# Substitutions in a minibinder against a bacteriophage protein

The target is a bacteriophage protein from Pseudomonadota.

Target sequence: MANPVTVMMNDGRRVEFSDAAALGRFAASRAFHLESLLHACSDDGFAAFQEMQTDARTNLLWLMQDLASEVRELTCAVSTEHAAAVAGEQREEANHG

Starting binder sequence: MVSKRTRNAYAYAVVLLAIIYLRKLDDEEEKKEIKEGIKKVKEAAKNGDPEIIDEALRLLEILGPEAFLSEEAYEELKSRLEELR

Modelled complex:
């Protein structure tokens, strides 16, 4: 069965996911948001981005950075959860008997 | 707790999409409506107004799914804005 996973987010919140798969889907959603925002700033959208006021552009770049940091933290949490699962399986094998 | 900076940043994302969509429009009445929505979001950001997400949602509603690459993209942004209220 699934084991809950808790992650400390960039803003200090603790967020609980029902299992590692839910955490993975959440990370993918945030990556999709980042990809979509970058796409909007590319090609035809680049001119629109350039026309925005300086503080608007700064806030958008900050959001891109924040999303990237969040994705990195979430993917690190996935890796940690996987490593813990592997270690637990190794202990169970060693305890066989 | 969501920061004011995060709310402002997402509201500016809606403004960017609105500007992109304006470049595709020929209808002057639709353009006026969207430009007014952009102005309201910018004023809310300048004043640090907590209702900035409500203004961003109104602007998003004016744009509709037609301003997006897919209806999924529209719904994801709308859902995220609603979380930020």
């Amino acid at each position: 069965m699934a084991n809950p996973v808790t992650v400390m987010m960039n803003d200090g919140r603790r967020v609980e996911f029902s299992d590692a798969a839910a955490l993975g889907r959440f990370a993918a959603s945030r990556a999709f948001h980042l990809e979509s925002l970058l796409h909007a700033c590319s090609d035809d959208g680049f001119a629109a981005f350039q026309e925005m006021q300086t503080d608007a552009r700064t806030n958008l770049l900050w959001l891109m950075q924040d999303l990237a940091s969040e994705v990195r933290e979430l993917t690190c949490a996935v890796s940690t959860e996987h490593a813990a699962a592997v270690a637990g399986e190794q202990r169970e094998e060693a305890n066989h008997g | 707790m969501v920061s004011k900076r995060t709310r402002n940043a997402y509201a500016y994302a809606v403004v960017l999409l609105a500007i992109i969509y304006l470049r595709k429009l020929d209808d002057e009445e639709e353009k006026k409506e969207i430009k007014e929505g952009i102005k309201k979001v910018k004023e809310a950001a300048k004043n640090g107004d907590p209702e900035i997400i409500d203004e961003a949602l109104r602007l998003l509603e004016i744009l509709g799914p037609e301003a997006f690459l897919s209806e999924e993209a529209y719904e994801e942004l709308k859902s995220r804005l609603e979380e930020l209220r």

All structures and changes in binding described here are computational predictions, not experimental observations.

## 1. L16Y

Q: What does L16Y, in the binder's first helix, do to the starting design?

A: The calculation strongly disfavors it. L16 nestles among the target's A40, A48, F49, M52 and L60, whereas the tyrosine mutant cannot be placed reliably. This hydrophobic patch probably suits leucine better than a larger ring with a hydroxyl. The starting design remains the reference, the best design so far.

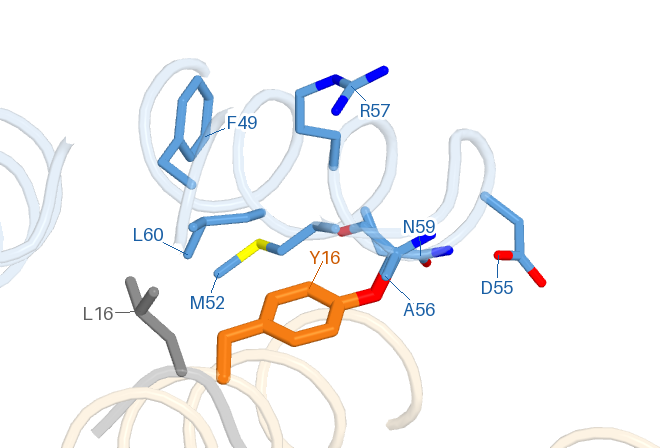
L16Y near target F49, M52 and L60, with the old side chain gray, the new one orange and target residues blue. In every panel, a dashed line is a polar contact in that particular model; the discussion ignores those that don't recur across predictions.

## 2. A13K

Q: How does A13K, in the same helix, compare?

A: It is strongly favored by the calculation. A13 only grazes the target's L37 and L60. Lysine lies along L37 and hydrogen-bonds to target S36 and the backbone of H33, so its length and amino tip seem well matched to this site. Elsewhere, binder Y12 gains a hydrogen bond to target D55, while binder E76 loses one to H33. This mutant becomes the reference.

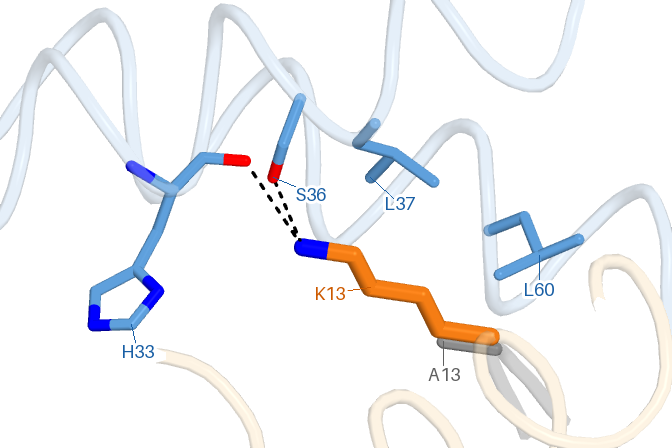
A13K beside target H33, S36, L37 and L60.

## 3. Y12D

Q: What follows from Y12D, one position earlier?

A: This mutant is heavily disfavored. Y12 covers the target's M52, A56, N59 and L60 and hydrogen-bonds to D55; with aspartate, no dependable complex emerges. Losing the ring and putting a negative charge near D55 might both contribute. The reference keeps Y12.

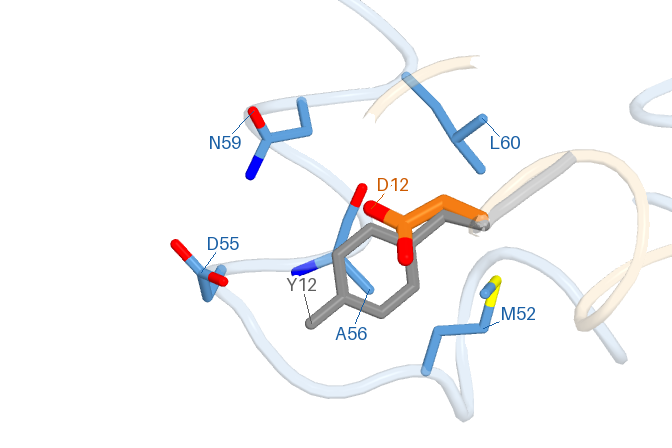
Y12D overlaid on the reference pose, near target M52, D55, A56, N59 and L60.

## 4. Y12D/E76Q

Q: And if Y12D comes with E76Q, in the binder's fourth helix?

A: The calculation favors the pair. D12 gives up tyrosine's contacts with target M52 and D55, but still meets A56 and L60 and hydrogen-bonds to N59. Q76 rests against target F32, just as E76 does.

Since Y12D alone is disfavored, E76Q makes the difference in this setting, though its contacts do not show why. Perhaps removing one negative charge offsets adding another. Both substitutions enter the reference.

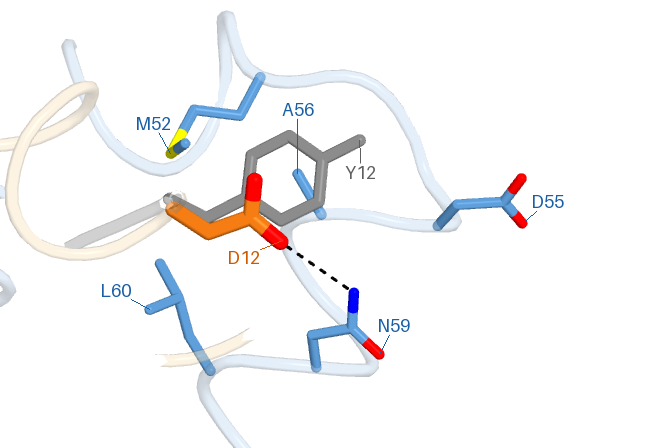
Y12D among target M52, D55, A56, N59 and L60.

## 5. A9E

Q: What is the effect of A9E, in the first helix?

A: It is sharply disfavored. The methyl group of A9 tucks against target N59, W62 and L63, and the glutamate mutant has no trustworthy placement. A long, charged side chain plausibly fits poorly in so close and largely nonpolar a space. A9 stays.

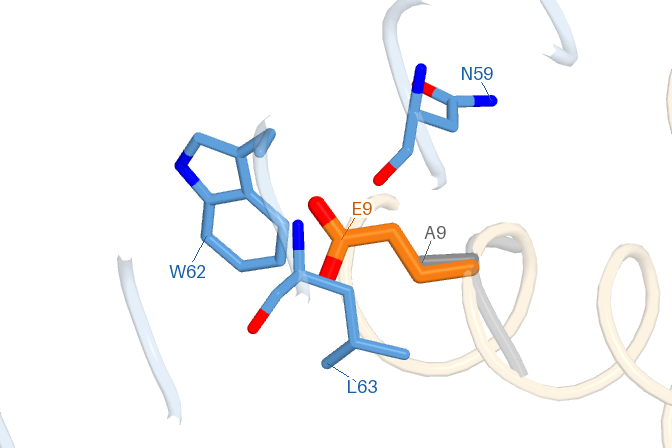
A9E overlaid on the reference pose, beside target N59, W62 and L63.

## 6. I19R/K42Y

Q: How does the binder fare with I19R in the first helix and K42Y in the second?

A: Together they are favored by the calculation. R19 trades isoleucine's contact with target A48 for a salt bridge to E51. K42 has no lasting contact with the target, and Y42 merely brushes M52. The charge pair is the more obvious explanation, but neither substitution is tested alone. Both are carried forward.

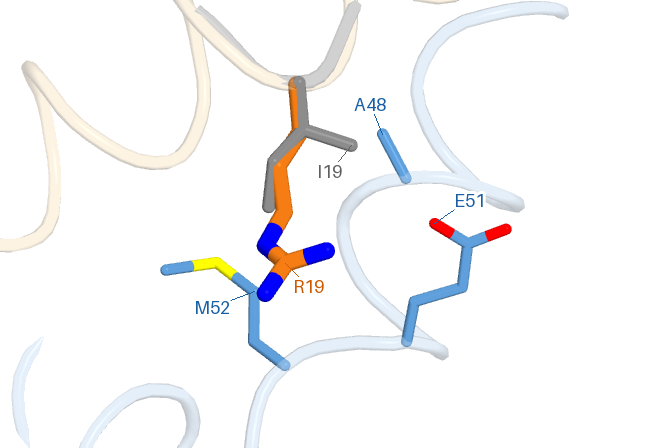
I19R near target A48, E51 and M52.

## 7. A9E

Q: What does A9E do now that the reference carries R19 and Y42?

A: Again the calculation strongly disfavors it. Alanine's fit against target N59, W62 and L63 gives way to an uncertain binding mode. The changes elsewhere apparently do nothing to accommodate glutamate here, and the reference stands.

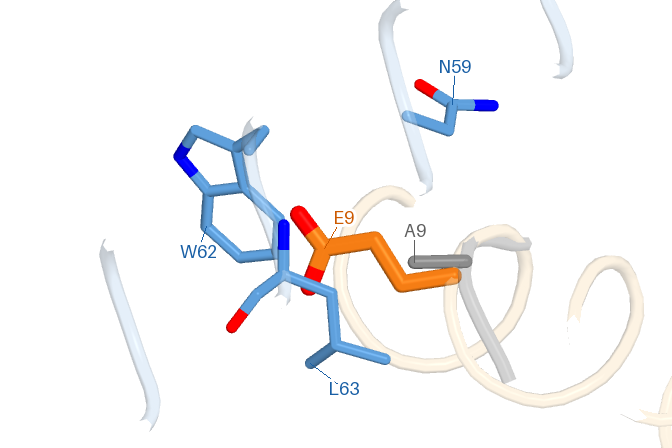
A9E superimposed on the reference pose, with target N59, W62 and L63.

## 8. A9S/V15M

Q: What about A9S together with V15M, both in the first helix?

A: The pair is disfavored by a wide margin. In the reference, A9 meets target N59, W62 and L63, and V15 touches M52; the mutant cannot be positioned with confidence. Serine adds polarity and methionine adds length, and either could disturb a close fit. Neither is kept.

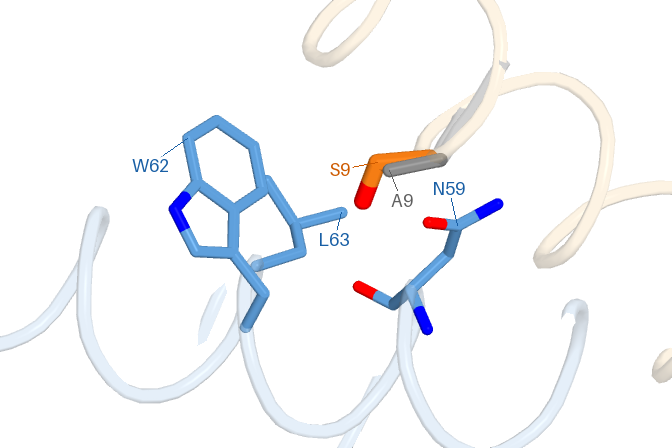
A9S overlaid on the reference pose, next to target N59, W62 and L63.

## 9. L69I

Q: What comes of L69I, in a binder loop?

A: The calculation is essentially indifferent. L69 leans on target H39, while I69 makes no persistent contact. Losing that touch at little cost suggests it is peripheral. The reference retains leucine.

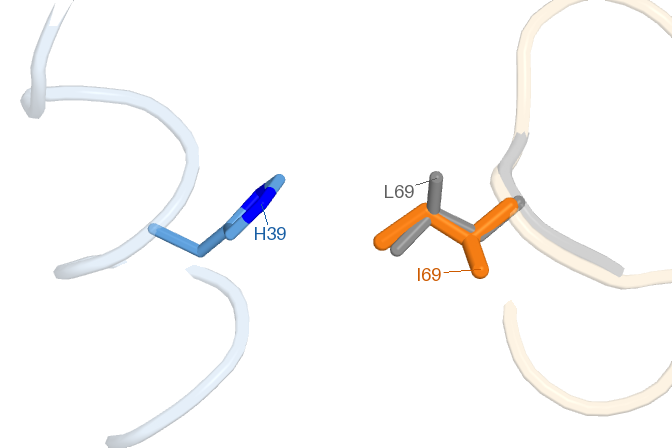
L69I near target H39.

## 10. L17P/I20V

Q: How does the first helix respond to L17P/I20V?

A: This mutant is strongly disfavored. L17 skims target A40, and I20 sits against A40 and G45; neither replacement keeps a steady contact. The binder shifts, losing the hydrogen bonds from its R5 to target N59 and from its K13 to the H33 backbone, plus the salt bridge from its R19 to E51.

Proline may distort the helix, and valine has less reach than isoleucine, but their effects cannot be separated. Both are dropped.

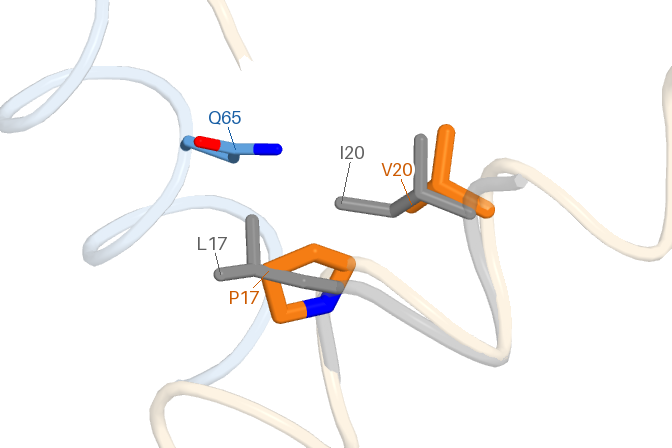
L17P/I20V with the old binder overlaid on the new pose, and target Q65 drawn.

## 11. A9V/I20V

Q: What if I20V is paired with A9V?

A: The calculation disfavors this heavily too. No reliable pose remains to show whether position 9 still meets target N59, W62 and L63, or position 20 reaches A40 and G45. Valine may be too bulky at the first site, too short at the second, or both. The reference is unchanged.

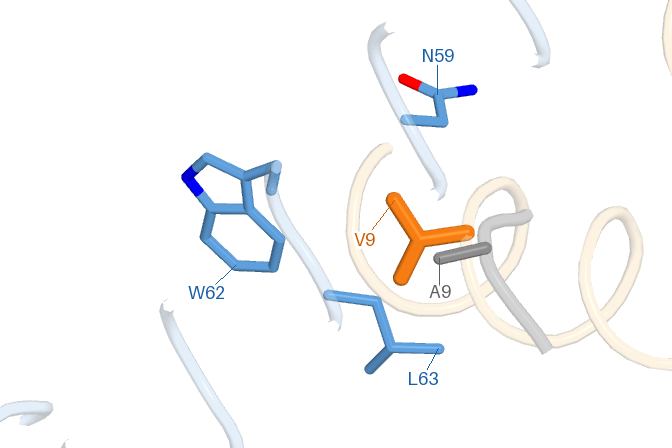
A9V beside target N59, W62 and L63.

## 12. A9T

Q: Where does A9T on its own lead?

A: To a strongly disfavored mutant, with no credible placement on the target. Threonine brings branching and a hydroxyl to the spot where alanine meets target N59, W62 and L63. Every replacement so far is larger than alanine, which suggests limited room, although serine and valine come with second substitutions. A9 is retained.

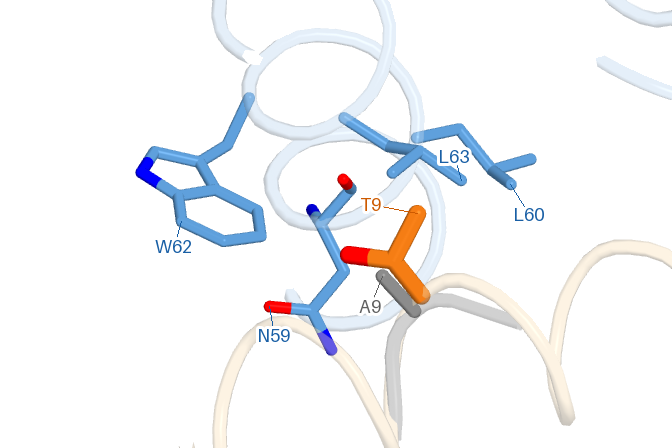
A9T overlaid on the reference pose, near target N59, L60, W62 and L63.

## 13. R19L/R23M

Q: What happens with R19L/R23M, a helical turn apart?

A: The calculation weighs heavily against it. Both arginines form salt bridges with target E51, which leucine and methionine cannot do, and the mutant's pose is unresolved. Earlier designs manage with I19 while R23 is present, so leaving E51 without either partner may be the problem. Both arginines stay.

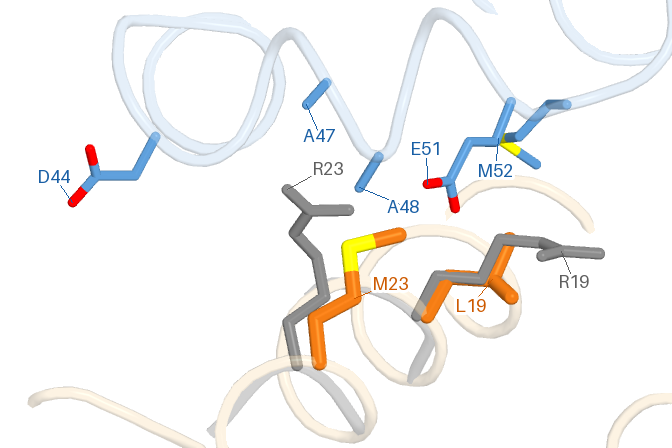
R19L/R23M overlaid on the reference pose, near target D44, A47, A48, E51 and M52.

## 14. K13A

Q: What does K13A, a return to the starting residue, do?

A: It is disfavored. The hydrogen bonds to target S36 and the H33 backbone disappear, leaving alanine in faint contact with L37 and L60. This agrees with mutant 2: lysine contributes to predicted binding in both backgrounds, and it remains in the reference.

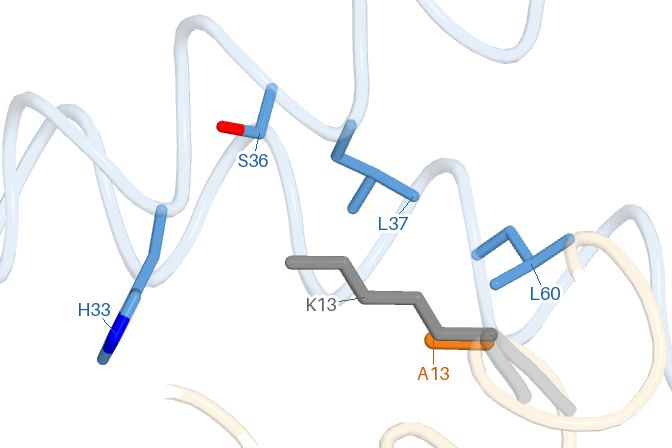
K13A beside target H33, S36, L37 and L60.

## 15. K13R/L77V

Q: How does K13R fare alongside L77V, in the fourth helix?

A: The calculation disfavors the combination. R13 still lies against target L37 but lacks lysine's hydrogen bonds. V77, like L77, only grazes target H33. Binder E72 gains contact with target F32, while binder R80 loses contact with H33. Positive charge alone may be insufficient at position 13, though L77V could share the cost. Neither is adopted.

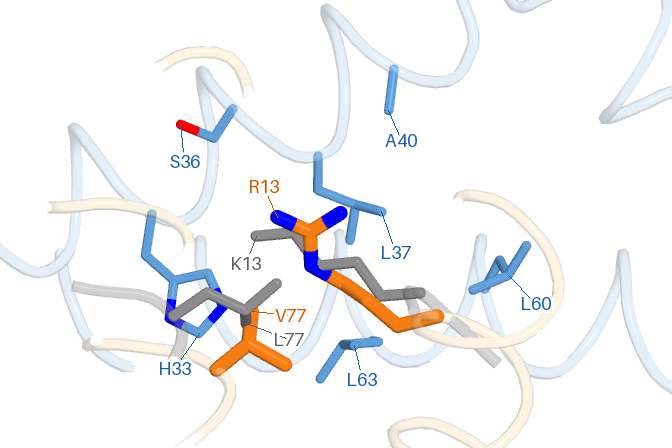
K13R/L77V with target H33, S36, L37, A40, L60 and L63.

## 16. N8H/Y10L

Q: What results from N8H/Y10L, on either side of binder A9?

A: The mutant is strongly disfavored, and its position on the target is uncertain. In the reference, N8 lightly touches target N59 and Y10 rests on L63. Histidine could crowd the first site, or leucine could cover the second less well than a ring. The reference keeps both original residues.

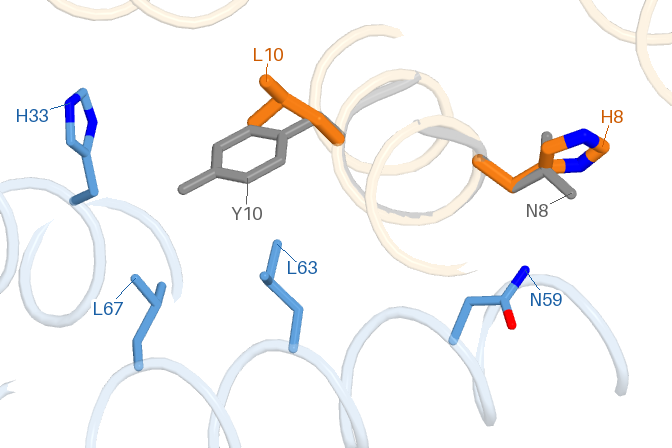
N8H/Y10L overlaid on the reference pose, near target H33, N59, L63 and L67.

## 17. R5F

Q: What is the verdict on R5F, near the start of the first helix?

A: Strongly disfavored by the calculation. R5 lies against target W62 and hydrogen-bonds to N59, whereas the mutant yields no convincing complex. Phenylalanine might stack with tryptophan, but it cannot supply that hydrogen bond or a positive charge, which may explain the loss. R5 stays.

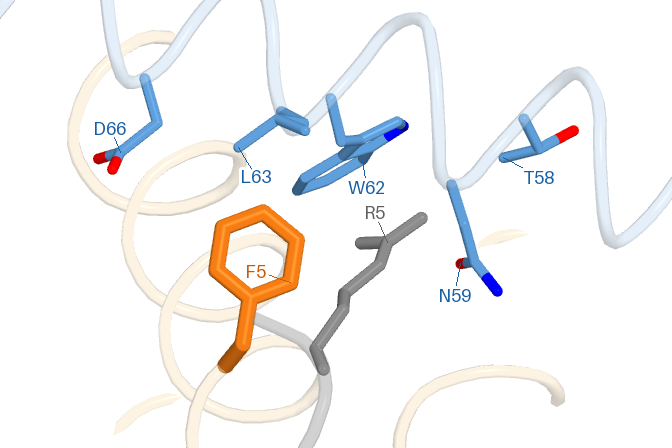
R5F near target T58, N59, W62, L63 and D66.

## 18. L77R/R80E

Q: How does L77R/R80E, in the fourth helix, turn out?

A: It is heavily disfavored, with no dependable pose. L77 skims target H33, while R80 rests on H33 close to the like-charged target R30. Glutamate might be expected to relieve that repulsion, so the charges at position 80 do not explain the result. Losing the H33 contact or the hydrophobic L77 could outweigh any benefit. The reference holds.

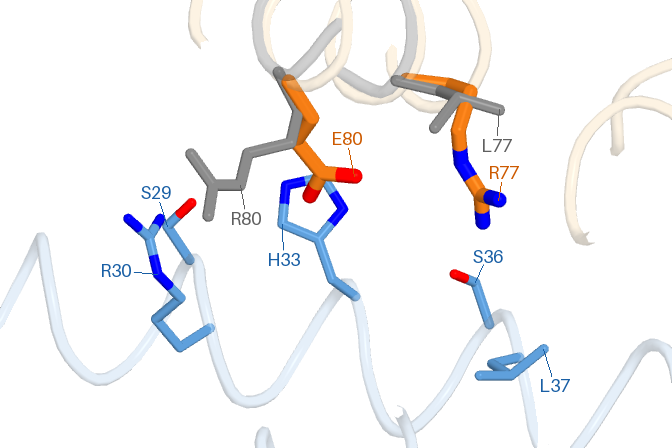
L77R/R80E overlaid on the reference pose, with target S29, R30, H33, S36 and L37.

## 19. V15H/L16R

Q: What does V15H/L16R do in the middle of the first helix?

A: The calculation strongly disfavors it and finds no reliable arrangement. V15 contacts target M52, and L16 occupies the patch formed by A40, A48, F49, M52 and L60. Burying arginine there is probably costly, consistent with the poor result for tyrosine, though H15 may also contribute. Neither substitution is kept.

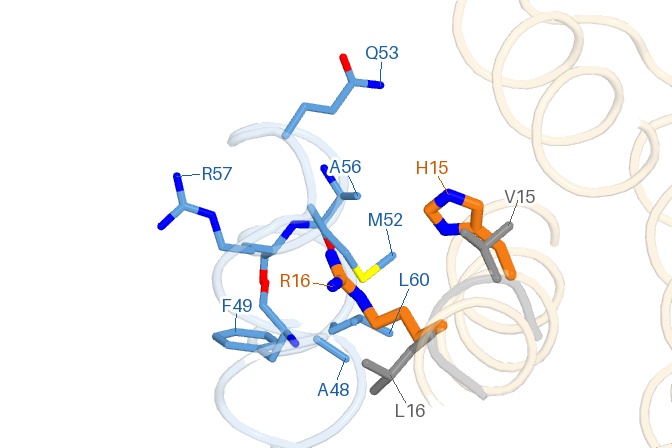
V15H/L16R overlaid on the reference pose, near target A48, F49, M52, A56 and L60.

## What the target wants from a binder

The best design is mutant 6, carrying Y12D/A13K/I19R/K42Y/E76Q. The calculation strongly favors it over the start and models its interface with confidence.

Final binder sequence: MVSKRTRNAYADKVVLLARIYLRKLDDEEEKKEIKEGIKKVYEAAKNGDPEIIDEALRLLEILGPEAFLSEEAYEQLKSRLEELR

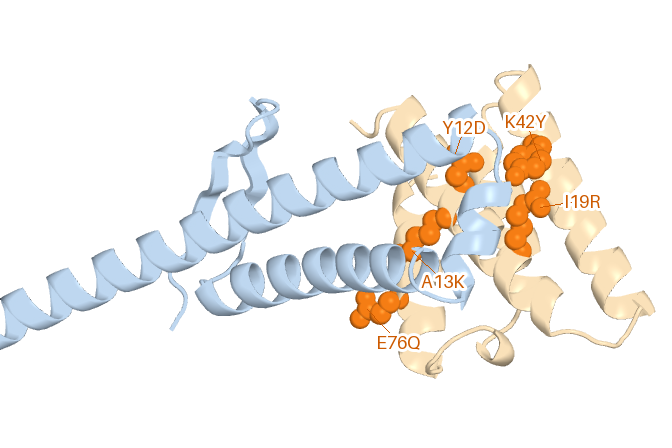
The final complex, with the target pale blue, the binder pale orange and side chains that differ from the start as orange spheres.

The predictions favor an interface carried mainly by the binder's first helix. They call for a small alanine at position 9 against target N59, W62 and L63, and leucine at 16 in the hydrophobic patch around F49, M52 and L60. Binder Y10, V15 and I20 add nonpolar contacts, though each is changed only in combination.

Around these, the predictions favor specific polar partners: binder K13 for target S36 and the H33 backbone, R5 for N59 and W62, and arginines at 19 and 23 for E51. D12 is favored only in company with Q76, which meets target F32 from the fourth helix. The loop contact at binder position 69 appears dispensable.

The changes to avoid, by the same predictions, are larger side chains at 9, bulky polar or charged ones at 16, phenylalanine at 5, losing lysine's hydrogen bonds at 13, removing both partners of target E51, and probably proline within the first helix.